# Fitting a nanobody to a ParB-like nuclease family protein

A leucine in a surface loop was the landmark of this site, with aromatic and aliphatic side chains of the starting nanobody gathered around it. It belonged to a ParB-like nuclease family protein from Bacillaceae, the target of this 117-residue VHH. Nothing was measured at the bench: every structure and every effect on binding was computed.

Target sequence: MKTLDDIILNRLRQSPPKDCSVVPGSTPVIAFGKFRSAKVATISLNPSYHEFDIVKGERRFHTLESLGITKYEEINETHKNLVLDYCERYFERPGIVYSDWFDRIADFLKKSTGYDYYDGTACHLDLSQWATLDVWGKLSSNQKKALISSSDLELLGEIIKNGQIHTLFLNGKTTSKEIFKYLNIKPQKILLRPTTKAEKTKYKVEGYVAQTDRILEMKIGRTINLIGWNTYLKYAGKDTIEILSQWVGQEIQIFKSQK

Starting nanobody: QVQLQESGGGLVQPGGSLRLSCAASGSLSRFFYVGWYRQAPGKQRELVAAILNSGLTYYADSVKGRFTISRDNAKNTVYLQMNSLKPEDTAVYYCTAVGSNSDGRYWGQGTQVTVSS

Modelled complex:
Amino acid sequence: MKTLDDIILNRLRQSPPKDCSVVPGSTPVIAFGKFRSAKVATISLNPSYHEFDIVKGERRFHTLESLGITKYEEINETHKNLVLDYCERYFERPGIVYSDWFDRIADFLKKSTGYDYYDGTACHLDLSQWATLDVWGKLSSNQKKALISSSDLELLGEIIKNGQIHTLFLNGKTTSKEIFKYLNIKPQKILLRPTTKAEKTKYKVEGYVAQTDRILEMKIGRTINLIGWNTYLKYAGKDTIEILSQWVGQEIQIFKSQK
Amino acid sequence: QVQLQESGGGLVQPGGSLRLSCAASGSLSRFFYVGWYRQAPGKQRELVAAILNSGLTYYADSVKGRFTISRDNAKNTVYLQMNSLKPEDTAVYYCTAVGSNSDGRYWGQGTQVTVSS
């Protein structure tokens, strides 16, 4: 029987797909934060290439170069432990965190649910563990298919199965739509605020909810909650943030009351 | 604001060579990577080659072994040496630079490469 650590090692030893603009020398980003003990996770499509930038002389994640190797097949248990140390301690290094992205979401999660990246109760995961030089929206359909490999989805499922995560959060309409598509999950849409012309035009605010006991073919052994919304939080106004925060908090309490 | 100026495009016969240059108005050290995209008529713009601030390179499979990306930090210039050119390499080639730590993405105006007998 393979352990989660064995599955992670095998995943790390796989070379990136060809022609997908994967950041040269990057290792797959297994997770951001305490993925083994986190209660919730945000989930997106792939890591930003900025995660492989150097910040004040420090790396956010290990590379083949920082491990002292040139090929993925050379990754061993010692290298795996070094990679996982940076992944698991991502939020323990405040000058290193890609805060432009994470701080807005962290504030939202703490306000709405009480979960937090910085205390280890929340982590971040991606469908594809490969960072790319092209942003996801510029990738072709063939590139996206190659980047979300069976190995990427297997690792995602195994992390969830072997961890404590009960809820996945999906930030934004496009991200939610793509993740539900790749996971073959049909969400319920909930209208939280309609567009109205009578008082001033405001864009609608809607939520997405689903529950599943599996990631594709992998049975998790418990029910997983999925909560998404149509507005990318970085660009959301205060009214939208308040509506979403209150609703997300309610959905978490509803889910937890179902035991 | 960073300006990128491409040069070196032109008409060349199959099997020939061209060297593209991308001159930046400031230091290359501010970029996470500098690269070359190309766009053929009716096609999407595709990443052809890139060089990271670490010196590591990326090449699309269609150009591996034929194209070489390099940089000269003293001249703030990135080069694309294109050897063994094929008609399918015909495209407008765009230099792009991506700033470190969210400095944004910059594009040149493009230079035409035509491979034809």

Numbering runs sequentially along each chain and follows no antibody scheme. The target offered three main patches: the loop carrying that leucine, Leu133, beside Asp134; a loop from Lys18 to Pro24; and a helical stretch from Tyr49 to Phe52, followed by Asp53. Each step edited the best design so far, called the parent.

## Step 1: Y58P

Y58P was flagged as a large loss of predicted affinity, and the parent stayed. In CDR2, Tyr58 had hydrogen-bonded to the backbone of target Ser21 and lain against Ser21, Pro24 and Leu133. The variant could not be placed reliably. Proline lacks the aromatic ring and hydroxyl and also constrains the backbone, any of which might have mattered.

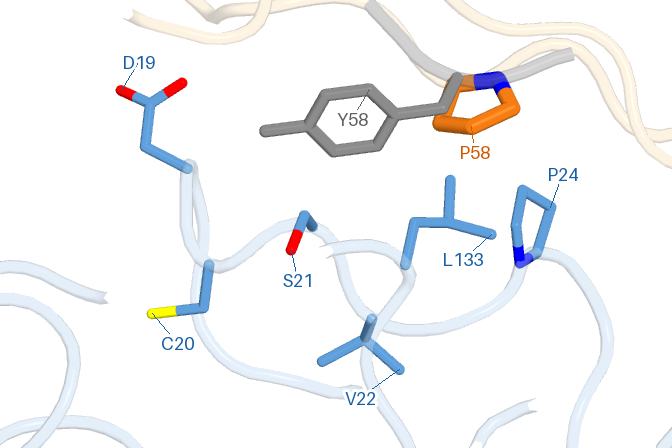
Y58P laid onto the parent's pose near target Ser21, Pro24 and Leu133, with the old side chain gray, the new one orange and target residues blue. Only one of the repeated predictions is pictured each time, with dashes for its possible hydrogen bonds; the text counts only contacts that most of the models share.

## Step 2: L52I and N101G

Once L52I and N101G were introduced, the modelled interaction strengthened, and this design became the parent. In CDR2, Leu52 had rested on target Pro24 and Leu133, whereas isoleucine only grazed them and Val23. In CDR3, residue 101 kept its backbone hydrogen bond to target Asp53, and binder Ser100 gained a bond to the same aspartate. Glycine may have let the loop settle there, although neither edit was tested alone.

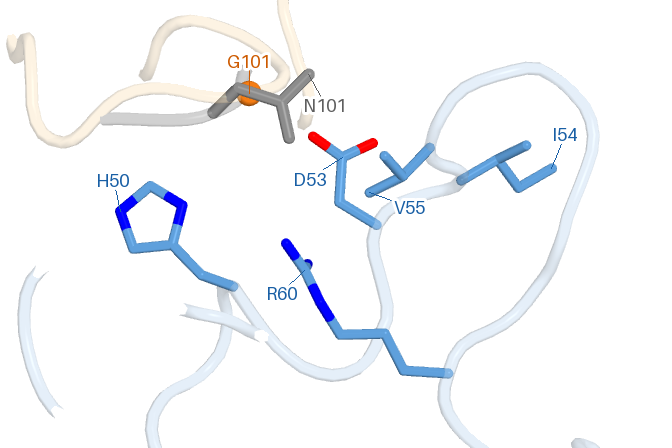
N101G with target His50, Asp53 and Ile54.

## Step 3: S54D

The predicted outcome of S54D was a loss of binding, so the parent stood. Ser54 in CDR2 had just brushed target Glu65. Aspartate formed a salt bridge with target Arg59, and binder Ile52 settled against Pro24, but the new carboxylate also lay near Glu65. That repulsion, or the cost of desolvating a charge, may have outweighed the bridge.

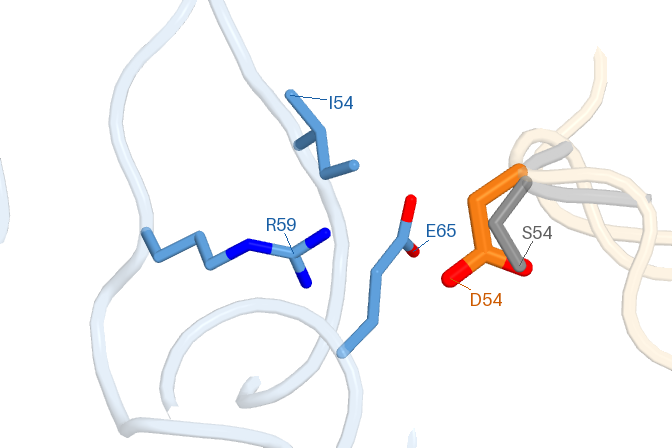
S54D with target Ile54, Arg59 and Glu65.

## Step 4: Y33L, S54D and L56S

The takeaway for Y33L, S54D and L56S was that predicted binding improved, and all three were carried forward. In CDR1, Leu33 stayed against target Leu133 but gave up the tyrosine's hydrogen bond to its backbone. In CDR2, Asp54 again paired with target Arg59 near Glu65, while Ser56 kept the contact with Pro24, now joined by Ile52. Framework Asp61 lost its packing against target Asp19.

Since S54D alone had been unfavorable, the other edits presumably either outweighed it or changed its surroundings. Their shares could not be separated.

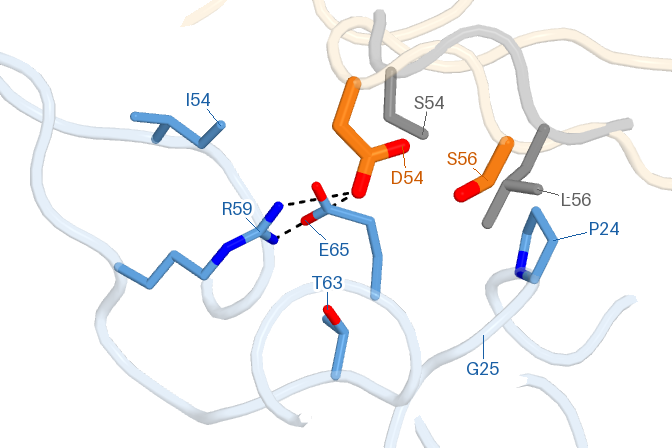
S54D and L56S with target Pro24, Arg59, Thr63 and Glu65.

## Step 5: I52M and S100K

What I52M and S100K did was lower predicted affinity sharply, and neither was kept. Met52 still met target Pro24, but Lys100 lost the serine's hydrogen bond to target Asp53 and only skimmed it and His50. The nanobody shifted, gaining contacts with target Val23, Pro24 and Glu65, while framework Tyr37 let go of target Asp134 and Leu47 left Ser21. Either longer side chain could have pushed the binder off its seat.

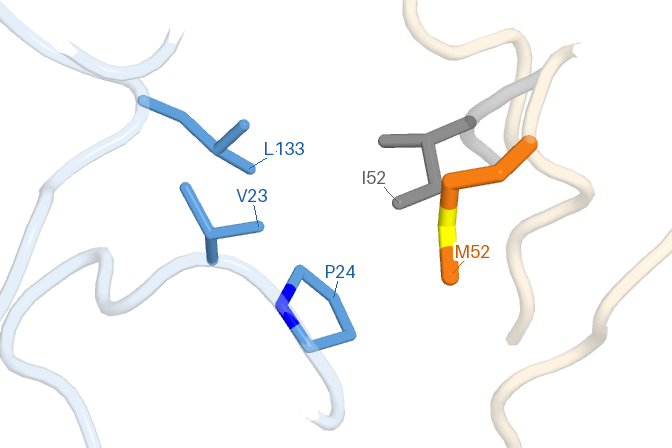
I52M with target Val23, Pro24 and Leu133.

## Step 6: G104A

With G104A made, the nanobody was expected to bind better, and it became the parent. Neither glycine nor alanine at this CDR3 position touched the target consistently, so the contacts did not explain the gain. Alanine may have narrowed the loop's range of conformations.

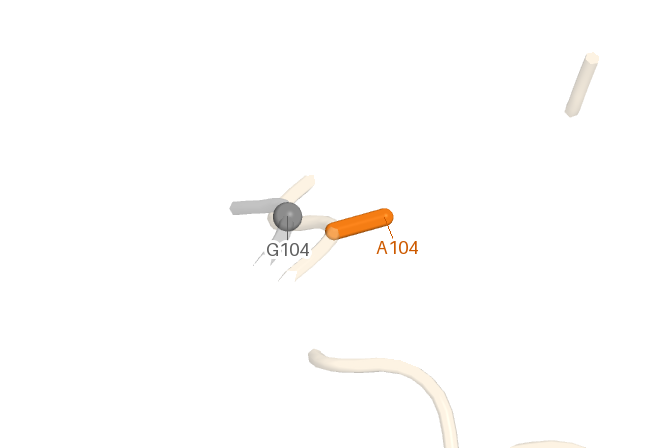
G104A, with no target residue near enough to draw.

## Step 7: L28I

L28I registered as making little difference to predicted affinity and was not adopted. This CDR1 residue had no lasting contact with the target as either isomer. Binder Asp103 came near the like-charged target Asp100, at no evident cost.

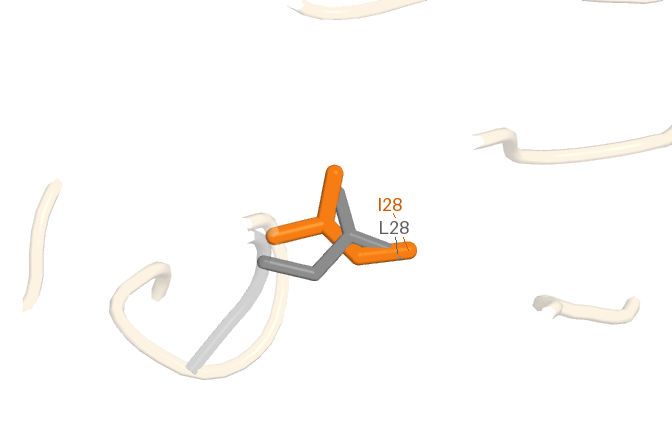
L28I, with no target residue within drawing range.

## Step 8: L33G

Once L33G was introduced, the computed interaction weakened, so leucine stayed. Glycine lost the contact with target Leu133. Framework Leu47 and Tyr37 also lost their packing against Leu133 and Asp134 respectively, and Gly101 lost its bond to target Asp53. New backbone bonds from CDR3 to target Tyr49, and a contact between binder Phe32 and Val23, did not compensate. Leu33 probably supported the whole hydrophobic cluster around Leu133.

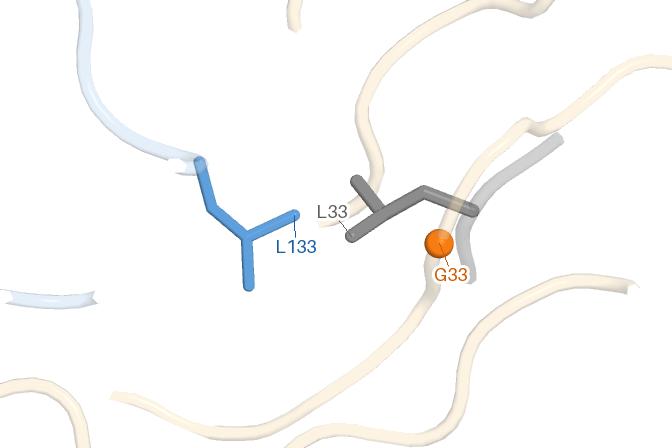
L33G with target Leu133.

## Step 9: I52L, N53S and A104L

The outcome of I52L, N53S and A104L was a large predicted loss of binding, and the parent was retained. Leu52 had only a light hold on target Pro24. Binder Asn53 had hydrogen-bonded to target Asp53, whereas serine merely brushed target Ile54. Leu104 just reached target Tyr49.

The binder shifted much as in step 5, making some new contacts but pulling Tyr37 from target Asp134 and Leu47 from Ser21. The recurrence suggested that these framework contacts mattered.

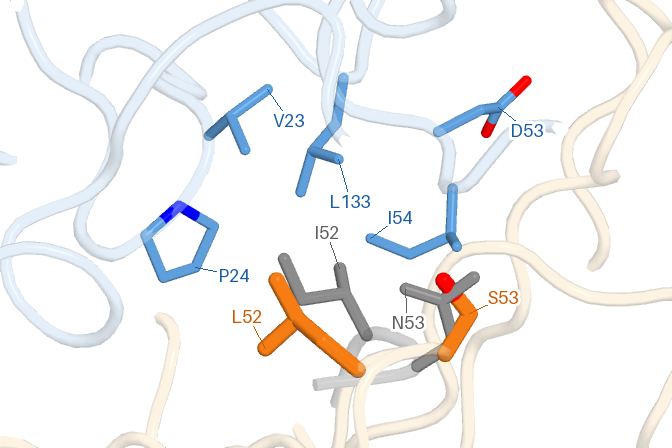
I52L and N53S with target Pro24, Asp53, Ile54 and Leu133.

## Step 10: F32G and Y59L

For F32G and Y59L, the message was that predicted binding deteriorated badly, and both were dropped. Phe32 in CDR1 had nestled among target Tyr49, Phe52, Asp53 and Leu133, while Tyr59 in CDR2 had hardly reached Asp19. No dependable binding orientation emerged. Losing a ring that joined two patches seemed the likelier cause, though the pair was never separated.

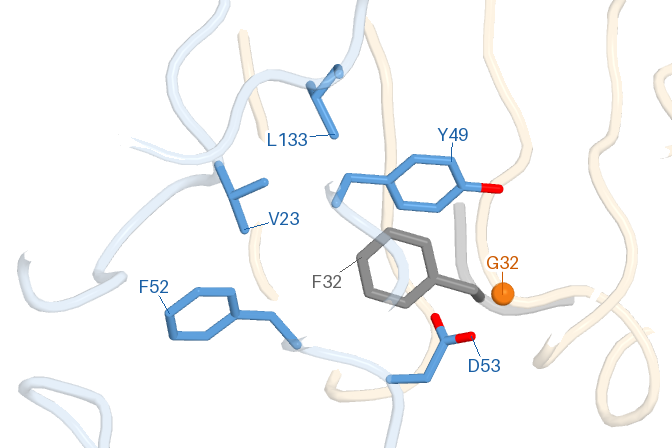
F32G with target Tyr49, Phe52, Asp53 and Leu133.

## Step 11: G99D

G99D left computed affinity essentially unchanged, and the parent kept its glycine. This CDR3 position went from no persistent contact to a glancing one with target His50. There seemed to be room for a carboxylate, but little for it to gain.

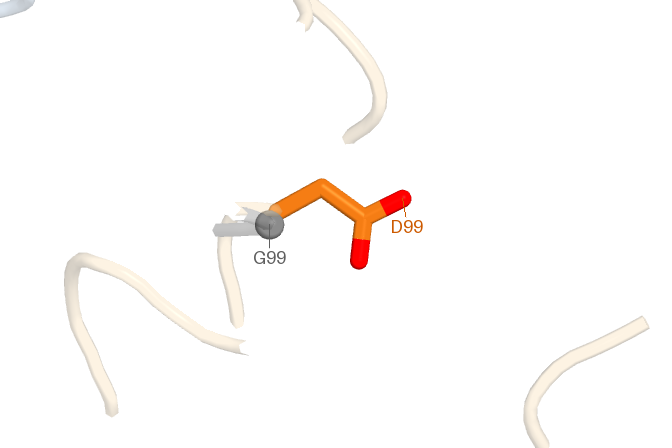
G99D, with no target residue close enough to show.

## Step 12: S56E and T57R

With S56E and T57R made, the nanobody was predicted to bind far worse, and the edits were discarded. As before, residue 56 lay against target Pro24 and residue 57 grazed it. Binder Asp54 and Tyr58 even gained contacts, with target Ile54 and Leu133 respectively, so the contacts did not account for the loss. Long, charged side chains may have been costly beside a nonpolar proline.

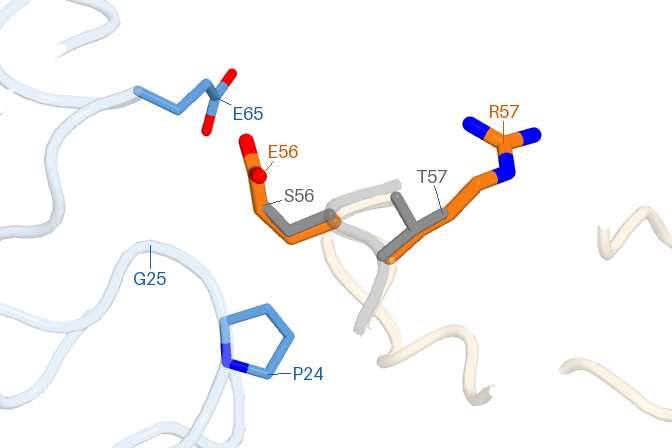
S56E and T57R with target Pro24, Gly25 and Glu65.

## Step 13: N53V, D54E and Y58E

N53V, D54E and Y58E were flagged as a severe loss of predicted affinity, and the parent stood. In the parent, these CDR2 residues had engaged target Asp53, Arg59 and the Ser21–Pro24 stretch respectively; the variant had no trustworthy placement. Valine cannot make asparagine's side-chain hydrogen bond, Glu54 lengthened the acid's reach, and Glu58 replaced a ring with a charge. Any of these could have contributed.

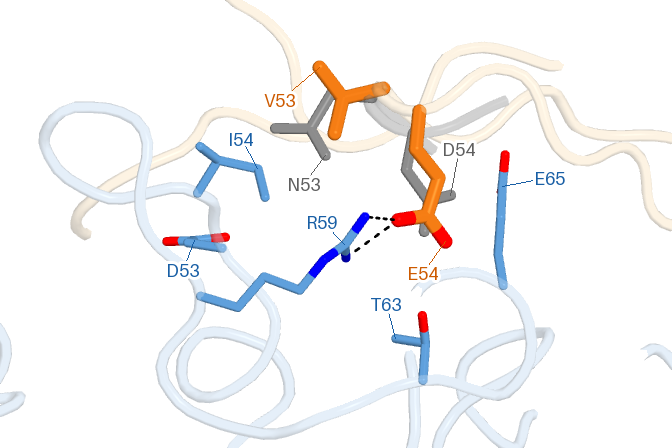
D54E and N53V with target Asp53, Ile54, Arg59 and Glu65.

## Step 14: F32D and V98Q

Once F32D and V98Q were introduced, the modelled interaction weakened greatly, and neither was kept. Phe32 and CDR3 Val98 had both leaned on target Tyr49, and the variant gave no convincing complex. Polar groups probably suited this aromatic patch poorly, especially a carboxylate that would have sat beside target Asp53.

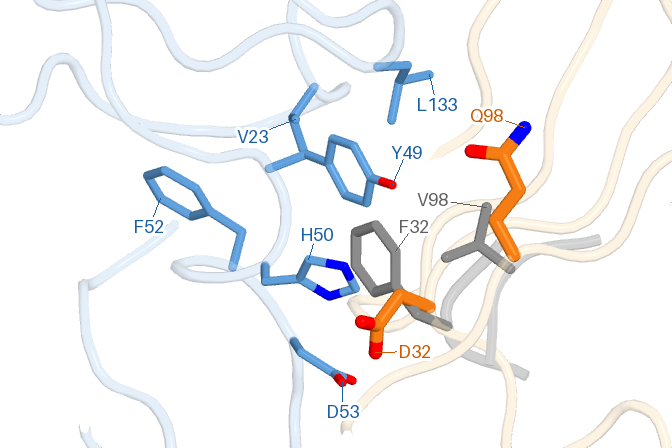
F32D and V98Q laid onto the parent's pose, with target Tyr49, Phe52, Asp53 and Leu133.

## Step 15: L33R, Y58L and R105N

The result of L33R, Y58L and R105N was a steep fall in predicted binding, leaving the parent in place. Leu33 had contacted target Leu133, CDR3 Arg105 had bonded to its backbone, and Tyr58 had held Ser21 and Pro24.

The variant docked elsewhere. Arg33 paired with target Glu251, Leu58 met Ile254, and Asn105 lay against Gln188 while bonding to the backbones of Lys186 and Pro187. These contacts more likely reflected a lost fit at the original site than a useful alternative.

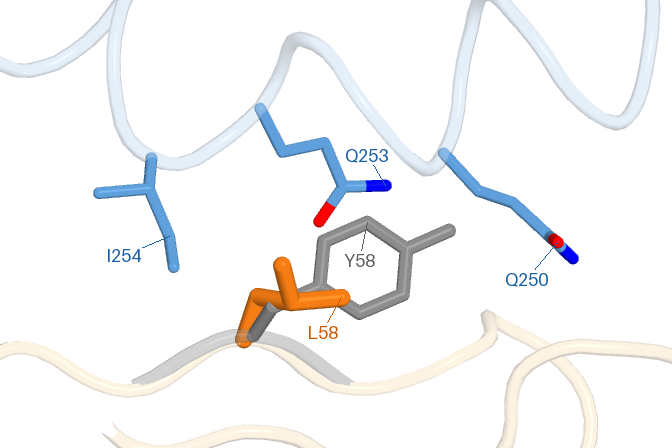
Y58L, with the parent laid onto the new pose near target Gln250, Gln253 and Ile254.

## Step 16: F32Y, G101I and R105M

The takeaway for F32Y, G101I and R105M was that computed binding deteriorated markedly, and all were rejected. In the parent, Phe32 had occupied the aromatic patch, while Gly101 and Arg105 had bonded to target Asp53 and Leu133 respectively. The variant's position was uncertain. The added hydroxyl might have crowded the patch, isoleucine might have strained CDR3, and methionine lacked arginine's hydrogen-bonding side chain.

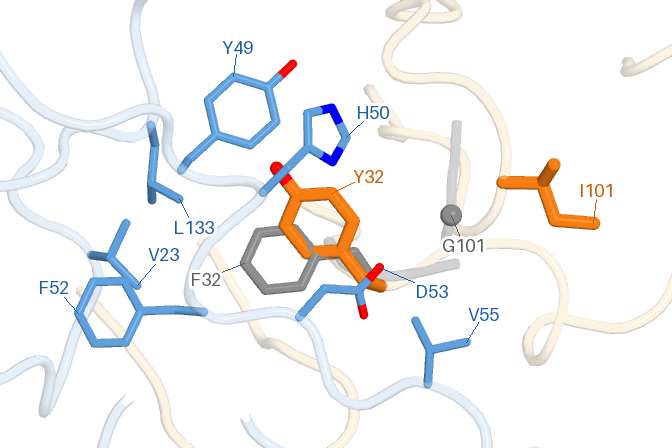
F32Y and G101I laid onto the parent's pose, with target Tyr49, His50, Phe52 and Asp53.

## Step 17: F32R and N53D

F32R and N53D lowered predicted affinity drastically, and the parent remained. No reliable complex was obtained. Judging from the parent, arginine would have brought charge into Phe32's largely nonpolar niche, and binder residue 53 would have gone from hydrogen-bonding with target Asp53 to repelling it.

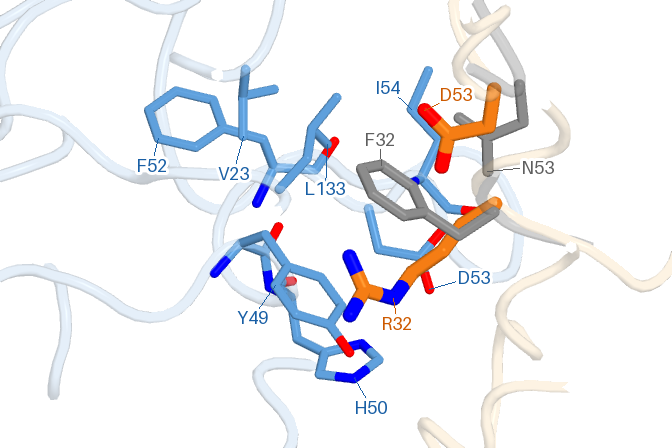
F32R and N53D laid onto the parent's pose, with target Tyr49, Phe52, Asp53 and Ile54.

## The best design and what the target favored

The best design was the one from step 6, carrying Y33L, L52I, S54D, L56S, N101G and G104A. It was predicted to bind far better than the start, and its interface was modelled with confidence.

Final sequence: QVQLQESGGGLVQPGGSLRLSCAASGSLSRFFLVGWYRQAPGKQRELVAAIINDGSTYYADSVKGRFTISRDNAKNTVYLQMNSLKPEDTAVYYCTAVGSGSDARYWGQGTQVTVSS

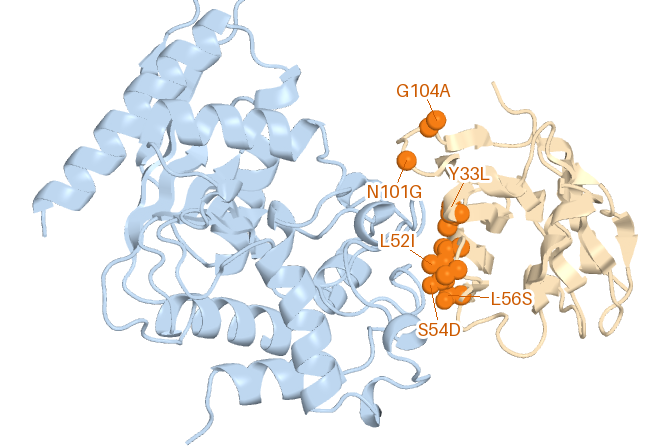
The whole final complex, with the target pale blue, the binder pale orange and side chains that differ from the start as orange spheres.

The predictions favored a nonpolar center: phenylalanine at binder position 32 against target Tyr49, Phe52 and Leu133, leucines at 33 and 47 against Leu133, and valine at 98 against Tyr49. The target's Ser21–Pro24 stretch suited a tyrosine at 58, supplying both a ring and a hydrogen bond, with Ile52 and a small Ser56 alongside. Single edits supported the roles of Leu33 and Tyr58. Every variant lacking Phe32 fared far worse, though each carried other edits too.

Around that center, the favored design made polar contacts. Binder Asn53, Ser100 and the Gly101 backbone bonded to target Asp53; Ser102 and Asp103 to target His50; Tyr37 to target Asp134; and Arg105 to the backbone of target Leu133. Alanine was preferred to glycine at 104 despite making no regular contact.

The predictions argued against stripping or charging the nonpolar center, pairing long charged residues at 56 and 57, and changes that drew the framework away from target Asp134 and Ser21. They also gave no reward for the salt bridge to target Arg59 by itself: with Glu65 close by, an aspartate at binder position 54 was favored only in company with the edits at 33 and 56.